The target is a DUF6262 family protein from Streptomyces; the sequence shown may be one domain of it. The binder is an antibody Fv, made of a heavy (VH) and a light (VL) variable domain.

Target: MNKRPDDAVPETVPPADRRIAALWQAAQNKHQLAVQRAEAGIRRLVKRGEEINFRAVARAAGVSLDFLYAHTDLRKRIETLRSQ

Starting Fv, VH then VL: VH: QVQLVQSGAEVKKPGASVKVSCKASGYPFIMGIFHWVRQAPGQGLEWMGTIEMVFGSTNYAQKFQGRVSMTRDTSTSTVYMELSSLRYEDTAVYYCARPDYDYDGSDDEDGGGLFAYWGQGTLVTVSS VL: QSVLTQPASVSGSPGQSITISCTGTSSDVDGLDYVSWYQQHPGKAPKLMIYEVSKRPSGVSSRFSGSKSGNTASLTISGLQAEDEADYYCFSYGMEDGGVFGGGTKLTVL

Structure prediction before any mutation:
């Protein structure tokens, strides 16, 4: 009860490698949240009948333009909605 | 503090392939989007495409579709660009570049642009 | 494929202001809302000077400014200095081809 499982660092990973692995996990989490924010931002703009473009989505979602253009599914979705 | 270190110069024959590496290091090193840009001698910059490090998603310039392949190795924080069916006009310096810190936009206060950090460049010479 | 047209060269004297243009085709005016500008000295990698039309990264002199009107983006350098002599490139995303650089502009300081 007094020992948390997450206090343990995998014993086969050197300290520097454990730090890099933690940075990767944090980046993966941020990426997933950014995808979710982008999807929610798009849905809000569509629901409100607001103009759809990359700048509007970036602002509504709190994500960078680089992220939107680099993410193929999001990019194509925005391009499609913009033309409507 | 972000450093992008590329593999060394290469000499290739027409019809061969070349694979250039770009290793990211430094704190805070963060997964994100990496771009590849080339520059032929005495000429301008040419965007080749992007690879997103976390899922490996790619977006290639149409000129290179079918000849370029971008991959990554998350365990070594390295991205790769492979160009096949090399021609004499593919002789160029090949750069990797990336935006500041996290590409998801949440930490991009000053760098905002696509190419905030650049590798040192890799000269690829196509010669018979 | 999208094309960004820049003048091949511009020149100015120390202390003057100069402007470098970057003109897109009519097909992607939205792409120019996200134009970025790069400075390149001989033998070196490019350096980001301006992003999203007019924003300056930390450490870039306020002598560098950007603007956009219609399908033309502009980089303006005021108080021209000898070290500003370099090649300058604009970059923007296009609709279907991803990104594209302009052809580049050689700035000569006389």
């Amino acid at each position: 009860m007094n020992k948390r499982p997450d206090d343990a660092v995998p014993e086969t990973v050197p300290p520097a490698d454990r730090r890099i692995a933690a940075l990767w996990q944090a980046a993966q989490n941020k990426h997933q949240l950014a995808v979710q924010r982008a999807e929610a931002g798009i849905r809000r703009l569509v629901k409100r009948g607001e103009e759809i473009n990359f700048r509007a989505v970036a602002r509504a979602a709190g994500v960078s333009l680089d992220f939107l253009y680099a993410h193929t599914d999001l990019r194509k979705r925005i391009e499609t909605l913009r033309s409507q | 503090q972000v450093q992008l270190v590329q593999s060394g110069a290469e000499v290739k024959k027409p019809g061969a392939s070349v694979k250039v590496s770009c290793k990211a290091s430094g704190y805070p090193f963060i997964m994100g989007i990496f771009h590849w840009v080339r520059q032929a001698p005495g000429q301008g910059l040419e965007w080749m495409g992007t690879i997103e490090m976390v899922f490996g998603s790619t977006n290639y310039a149409q000129k290179f579709q079918g000849r370029v392949s971008m991959t990554r190795d998350t365990s070594t924080s390295t991205v790769y660009m492979e160009l096949s069916s090399l021609r004499y006009e593919d002789t160029a310096v090949y750069y990797c570049a990336r935006p500041d810190y996290d590409y998801d936009g949440s930490d991009d206060e000053d760098g905002g642009g696509l190419f905030a950090y650049w590798g040192q460049g890799t000269l690829v010479t196509v010669s018979s | 494929q999208s094309v960004l047209t820049q003048p091949a060269s511009v020149s100015g004297s120390p202390g003057q202001s100069i402007t470098i243009s970057c003109t897109g085709t009519s097909s992607d005016v939205d792409g120019l809302d996200y134009v970025s500008w790069y400075q390149q000295h001989p033998g070196k990698a490019p350096k980001l000077m301006i992003y999203e039309v007019s924003k300056r990264p930390s450490g870039v002199s306020s002598r560098f400014s950007g603007s956009k009107s219609g399908n033309t983006a502009s980089l303006t350098i005021s108080g021209l200095q000898a070290e500003d002599e370099a090649d300058y490139y604009c970059f923007s995303y296009g609709m279907e081809d991803g990104g594209v650089f302009g052809g580049g502009t050689k700035l000569t300081v006389l």

Residues are numbered sequentially along each chain as shown, not by an antibody scheme. All structures and binding effects described here came from computation; none was measured in an experiment.

The site is mostly helical. One stretch of the target, from I20 to R37, offers greasy and aromatic side chains (I20, L23, W24, A27) and then more polar ones (Q28, K30, H31). A second surface is formed by F54, R55 and R59, the loop G62 to S64, and the run from L65 to T72, with R75 and R82 nearby. Basic residues are plentiful, and D66 is an acidic exception.

In the starting model, VH did most of the work. In CDR-H1, M31 lay against target W24 and A27, and I33 against D66. In CDR-H2, M53, V54 and F55 met W24, Q28 and H31 respectively. In CDR-H3, D102 and D107 formed salt bridges with K30, while Y103 contacted H31 and F67. VL added Y34 against R55 and L65, and Y93 against Y69.

Each round below was compared with the template, meaning the best design at that point.

## Round 1: VH position 30, I to F

The substitution I to F at VH position 30, in CDR-H1, was predicted to be harmless, and the template stayed as it was. I30 had only a marginal contact with target L23, and F30 found no lasting partner. A larger hydrophobic side chain probably brought little because it had no stable contact to make.

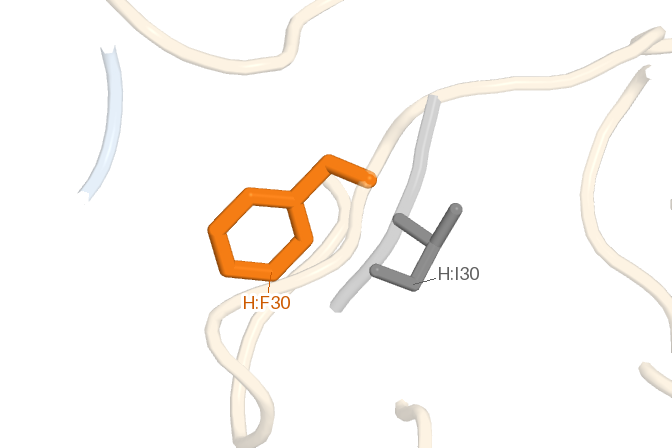
VH I to F at position 30, with the old side chain in gray and the new one in orange; no target residue is close enough to be drawn. In every panel, a dashed line is a polar contact in that particular model; the text goes by what most predictions agree on, which may be fewer bonds.

## Round 2: VH position 103, Y to I

Y to I at VH position 103, in CDR-H3, was predicted to leave binding about level, so Y103 was kept. The tyrosine had hydrogen-bonded to target H31 and packed against H31 and F67. The model could not place I103 reliably. Isoleucine cannot make a side-chain hydrogen bond, but the contacts do not explain why the prediction held steady.

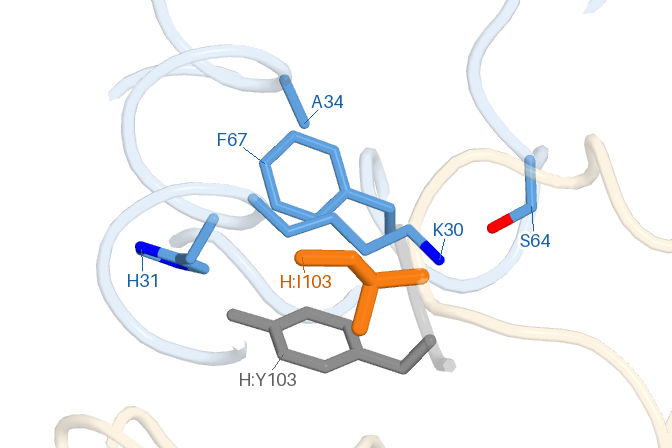
VH Y to I at position 103, near target residues K30, H31, A34, S64 and F67.

## Round 3: VH position 58, T to Q

The calculation saw no real difference when T became Q at VH position 58, in CDR-H2, and the substitution was not carried forward. Both side chains made only glancing contact with target T72. Elsewhere, VH I30 came to rest on W24. The longer polar side chain probably mattered little because this position sat at the margin of the interface.

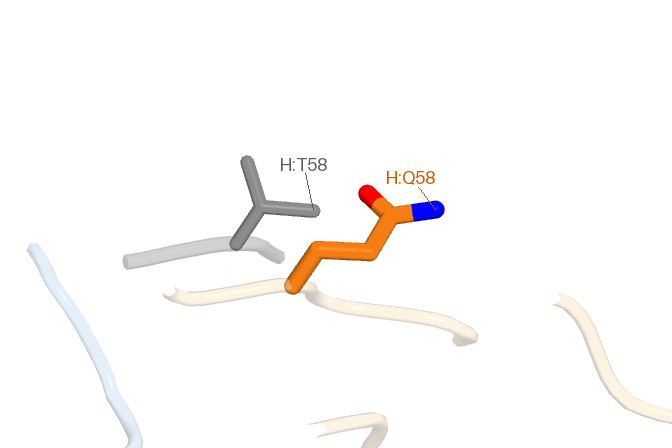
VH T to Q at position 58; no target residue is close enough to be drawn.

## Round 4: VL position 95, M to W

At VL position 95, in CDR-L3, M to W was predicted to be neither helpful nor harmful, and the template kept its methionine. M95 had just grazed target R82. W95 packed against R82 and made a hydrogen bond to Y69 through its own backbone. These extra contacts did not translate into a predicted gain, and the model gives no clear reason.

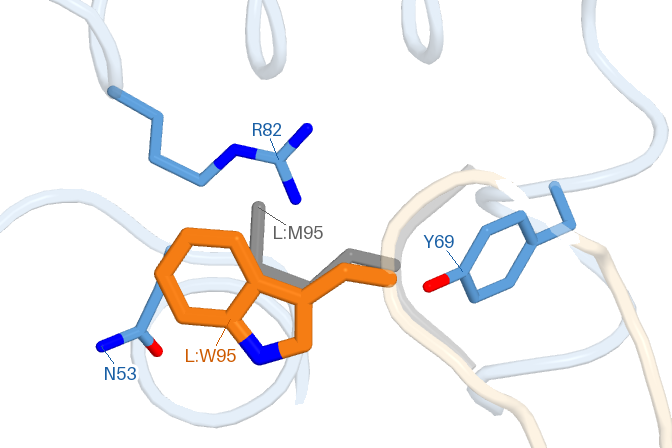
VL M to W at position 95, near target residues N53, Y69 and R82.

## Round 5: VH position 59, N to S, and VL position 93, Y to W

This round joined N to S at VH position 59, in CDR-H2, with Y to W at VL position 93, in CDR-L3. The pair was predicted to bind about as tightly as the template, which was retained. S59 formed hydrogen bonds to R75 and to the backbone of Y69, where N59 had made only slight contact. W93 stayed against Y69, as Y93 had. One aromatic side chain replacing another may explain the similar packing at position 93, but the two effects cannot be separated.

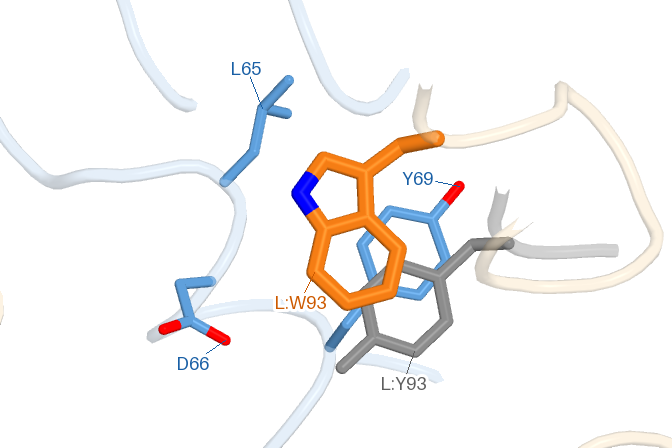
VL Y to W at position 93, near target residues L65, D66 and Y69.

## Round 6: VH position 114, L to P

L to P at VH position 114, late in CDR-H3, was predicted to be harmless, and L114 remained in the template. The leucine had packed on target D66, a contact that the proline nearly lost. At the same time, VH Y101 moved onto D66 and VL D33 formed a salt bridge with R55. Those gains may have offset the loss.

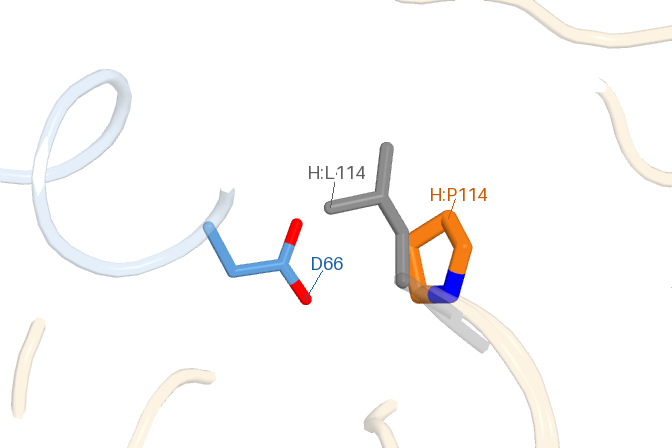
VH L to P at position 114, near target residue D66.

## Round 7: VH position 31, M to F; VH position 52, E to M; VL position 34, Y to F

Three substitutions came together: M to F at VH position 31, E to M at VH position 52, and Y to F at VL position 34. The set was predicted to bind more tightly, and all three entered the template. F31, in CDR-H1, kept W24 and A27 and added L23. M52, in CDR-H2, packed on H31, F67, A70 and H71, where E52 had only brushed H31. F34, in CDR-L1, held the same R55 and L65 contacts as Y34. The pose also shifted, bringing VH F55 onto F67 and H71. More hydrophobic contact probably helped, though no single substitution can take the credit.

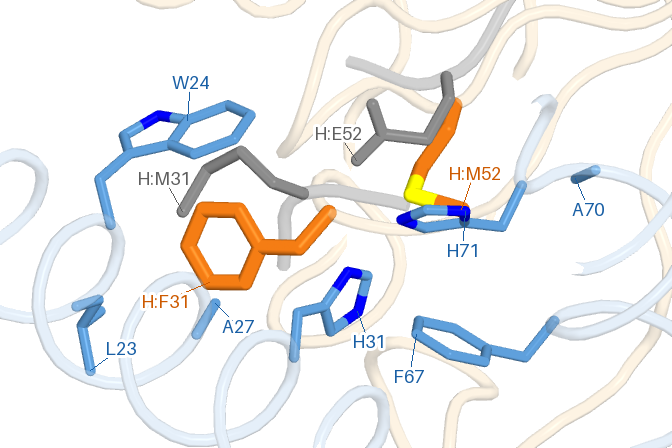
VH M to F at position 31 and E to M at position 52, near target residues L23, W24, A27, H31, F67, A70 and H71.

## Round 8: VH position 111, G to Y

The calculation disfavored G to Y at VH position 111, in CDR-H3, and the glycine stayed. G111 had paired backbone to backbone with target L65 and D66. Y111 packed on S64 instead, while VH M52 and V54 lost their contacts with H31. The bulk of tyrosine was probably hard to fit where glycine had allowed close backbone pairing.

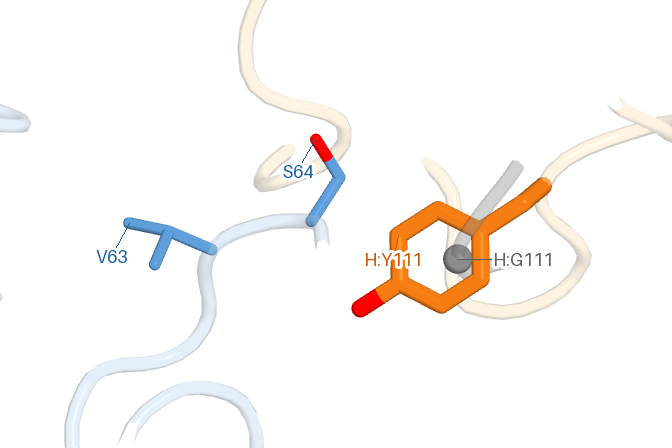
VH G to Y at position 111, near target residues V63 and S64.

## Round 9: VH position 31, F to Y, and VL position 30, D to E

F to Y at VH position 31 and D to E at VL position 30, in CDR-L1, were tried as a pair. Together they were predicted to impair binding severely, and neither was kept. F31 had sat against target L23, W24 and A27, and D30 had formed a salt bridge with R82. Neither replacement was placed with confidence. Tyrosine's added polarity may suit the greasy patch poorly, but the pair does not show which substitution did the damage.

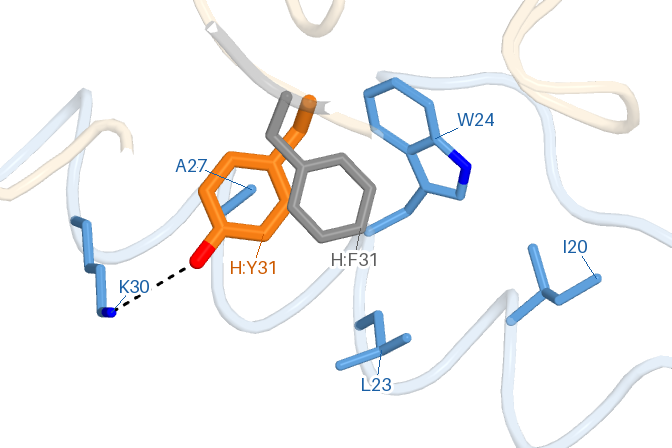
VH F to Y at position 31, near target residues I20, L23, W24, A27 and K30.

## Round 10: VH position 57, S to N, and VH position 112, G to F

With S to N at VH position 57, in CDR-H2, and G to F at VH position 112, in CDR-H3, binding was predicted to be far weaker. The template did not change. The S57 side chain had hydrogen-bonded to the backbone of target A70, and G112 had lightly touched D66. Neither new residue had a dependable position in the model. Both replacements are larger, so crowding is a plausible cause, but their shares remain unknown.

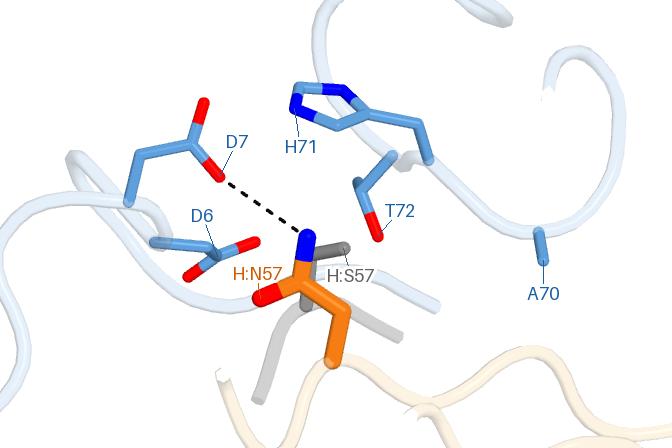
VH S to N at position 57, near target residues D6, D7, A70, H71 and T72.

## Round 11: VH position 52, M to D

M to D at VH position 52 was predicted to improve binding, so D52 replaced the methionine in the template. This happened even though M52's packing on H31, F67, A70 and H71 shrank to a light touch on H31. As the pose shifted, VH I30 settled on L23, Y101 on S64 and D102 on K30, while F55 lost F67. The new contacts may have compensated for the old ones, but they do not fully explain the gain.

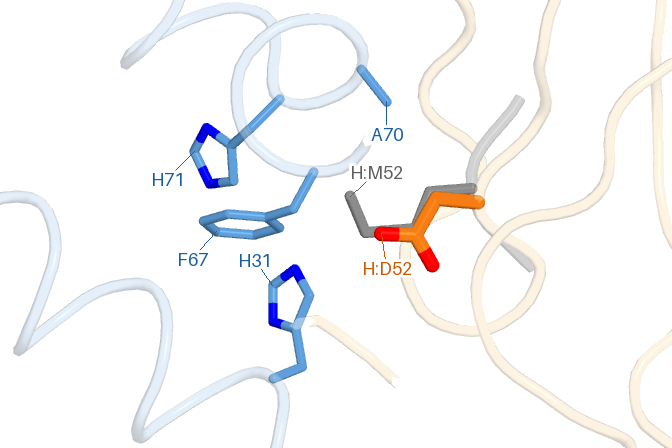
VH M to D at position 52, near target residues H31, F67, A70 and H71.

## Round 12: VH position 31, F to I; VH position 33, I to N; VH position 106, S to P

F to I at VH position 31, I to N at position 33 and S to P at position 106 were introduced together. The calculation strongly disfavored the combination, and none was adopted. F31 had packed on target I20, L23, W24 and A27, and I33 on D66 and F67; S106, in CDR-H3, had no stable contact. The model was unsure of all three new residues. Loss of aromatic and hydrophobic packing in CDR-H1 may have contributed, but the blame cannot be divided.

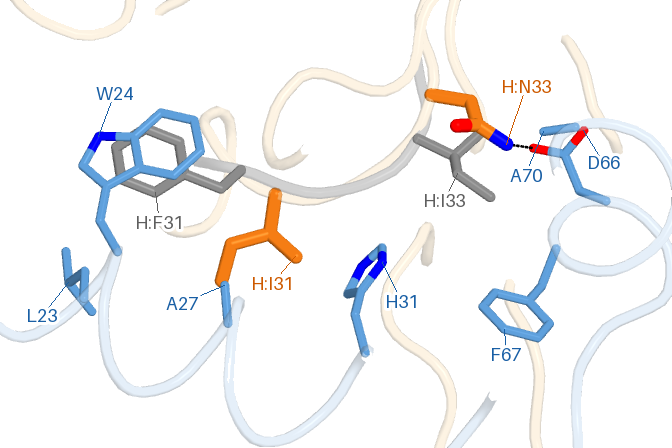
VH F to I at position 31 and I to N at position 33, near target residues L23, W24, A27, H31, D66, F67 and A70.

## Round 13: VH position 31, F to Y; VH position 55, F to L; VL position 34, F to Q

Another triple combined F to Y at VH position 31, F to L at VH position 55 and F to Q at VL position 34. It was predicted to bind much more weakly, and the template was left alone. Y31 held W24 and A27 but lost I20 and L23. L55 still packed on H31, whereas Q34 kept L65 and lost R55. Two new salt bridges from VL, D30 to R82 and D33 to R55, did not rescue the prediction. Reduced aromatic packing is a likely factor, though not one that can be pinned to a single position.

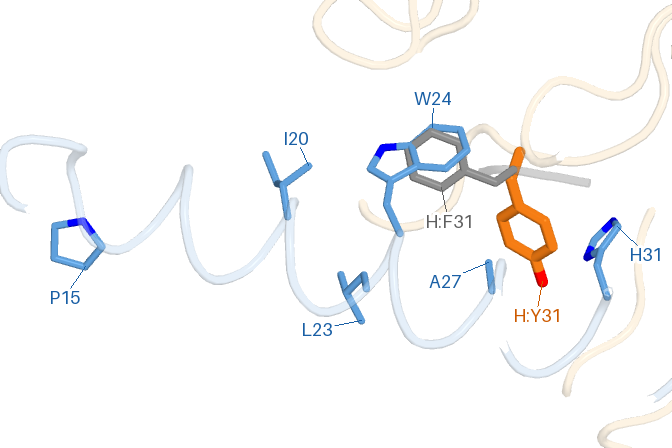
VH F to Y at position 31, near target residues P15, I20, L23, W24, A27 and H31.

## Round 14: VL position 93, Y to N, and VL position 95, M to E

Y to N at VL position 93 and M to E at VL position 95, both in CDR-L3, were predicted to be helpful as a pair, and both were carried forward. N93 kept its packing on target L65, lost D66 and Y69, and gained a hydrogen bond from its backbone to R55. E95 formed salt bridges with R55 and R82. Opposite charges offer a simple reason for the gain, but this round alone could not show which substitution mattered.

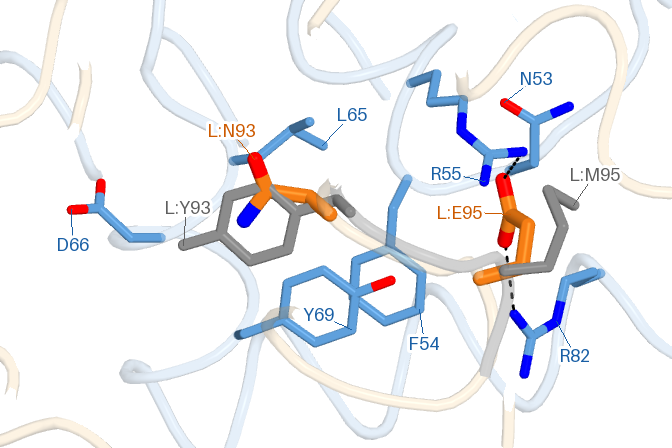
VL Y to N at position 93 and M to E at position 95, near target residues N53, F54, R55, L65, D66, Y69 and R82.

## Round 15: VH position 103, Y to L

Y to L at VH position 103 was predicted to be very harmful, and Y103 stayed. In this template the tyrosine packed on target K30, H31, A34 and F67, and its backbone hydrogen-bonded to S64. L103 had no reliable placement. Y103 had more contacts here than in the starting design, which may be why a hydrophobic replacement now cost so much when isoleucine had earlier been neutral.

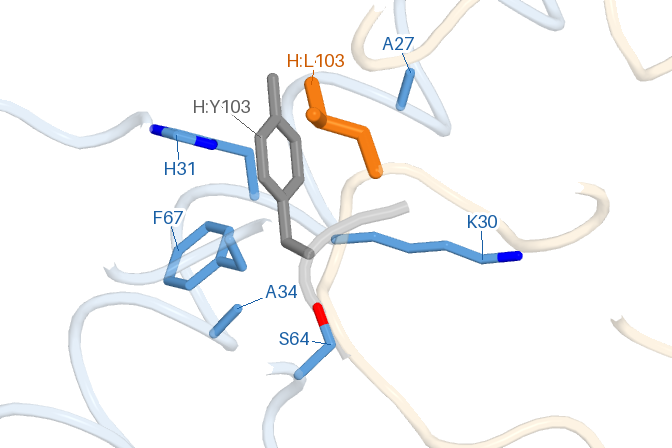
VH Y to L at position 103, near target residues A27, K30, H31, A34, S64 and F67.

## Round 16: VL position 98, G to D

G to D at VL position 98, in CDR-L3, was strongly disfavored by the calculation, and the glycine was retained. G98 had made only slight contact with target Y69, and the model could not settle D98. The lost contact seems too small to account for the drop. Aspartate's extra size and charge may have disturbed the loop.

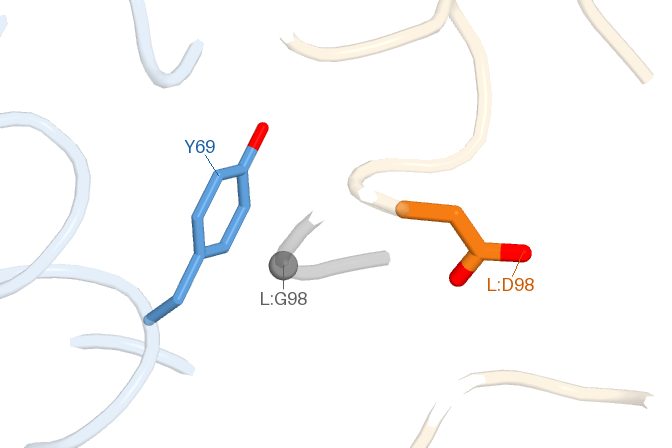
VL G to D at position 98, near target residue Y69.

## Round 17: VL position 95, E to M

E to M at VL position 95 was favored by the calculation and joined the template, restoring the original methionine beside N93. The salt bridges from E95 to R55 and R82 disappeared, and M95 only skimmed R55. Meanwhile, VL D30 packed on R55, N93 gained a backbone hydrogen bond to Y69, and G94 gained one to R55. These rearranged contacts may have outweighed the lost charge pairs.

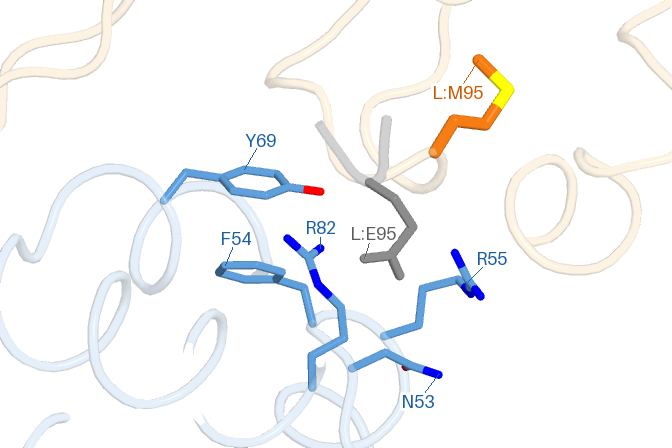
VL E to M at position 95, near target residues N53, F54, R55, Y69 and R82.

## The final design

The last template was the best design overall, and it was predicted to bind far more tightly than the start. It differed by four substitutions: M to F at VH position 31, E to D at VH position 52, Y to F at VL position 34, and Y to N at VL position 93.

Final Fv, VH then VL: VH: QVQLVQSGAEVKKPGASVKVSCKASGYPFIFGIFHWVRQAPGQGLEWMGTIDMVFGSTNYAQKFQGRVSMTRDTSTSTVYMELSSLRYEDTAVYYCARPDYDYDGSDDEDGGGLFAYWGQGTLVTVSS VL: QSVLTQPASVSGSPGQSITISCTGTSSDVDGLDFVSWYQQHPGKAPKLMIYEVSKRPSGVSSRFSGSKSGNTASLTISGLQAEDEADYYCFSNGMEDGGVFGGGTKLTVL

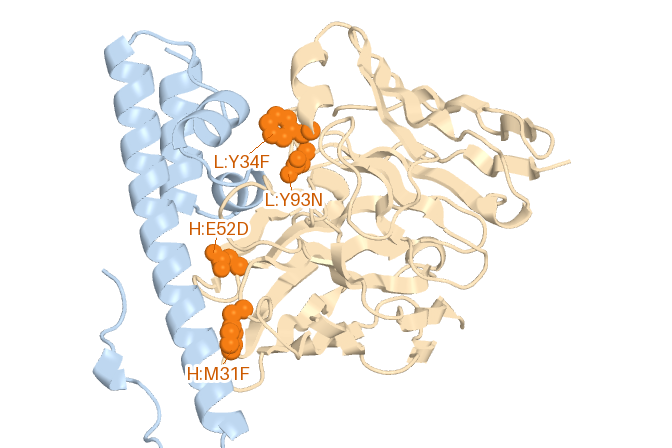
The whole final complex, with the target in pale blue, the binder in pale orange, and the side chains that differ from the start as orange spheres.

## What this target wants from a binder

The predictions favored an aromatic, fully hydrophobic residue at VH position 31, where F31 met target I20, L23, W24 and A27. Every design that replaced it with Y or I fared far worse, but always alongside other substitutions, so the preference is likely rather than proven. VH I33, against D66 and F67, and VL F34, against R55, R59 and L65, carry the same caution.

VH Y103 was the clearer anchor in CDR-H3. It was best kept once it packed among K30, H31, A34 and F67, although isoleucine had been neutral in the starting design. At VH position 52, aspartate was predicted to be better than methionine despite touching less of the target, a reminder that more contact did not always mean a better prediction.

Acidic side chains suited the basic parts of the site. In the final model, VH D104 paired with K30, VL D33 with R59, and VL E96 with both R55 and R82. More acid was not automatically better, since M95 was preferred to E95 beside N93. Because that change restored the original methionine, the two CDR-L3 gains together point to N93 as a favorable substitution in its own right.

The predictions advised against bulk at VH G111 and against aspartate at VL G98. VH S57, which hydrogen-bonded to the backbone of A70, and VH G112 were also best left alone, though they were only tested together. Marginal positions such as VH 58 offered little to gain from the substitution tried.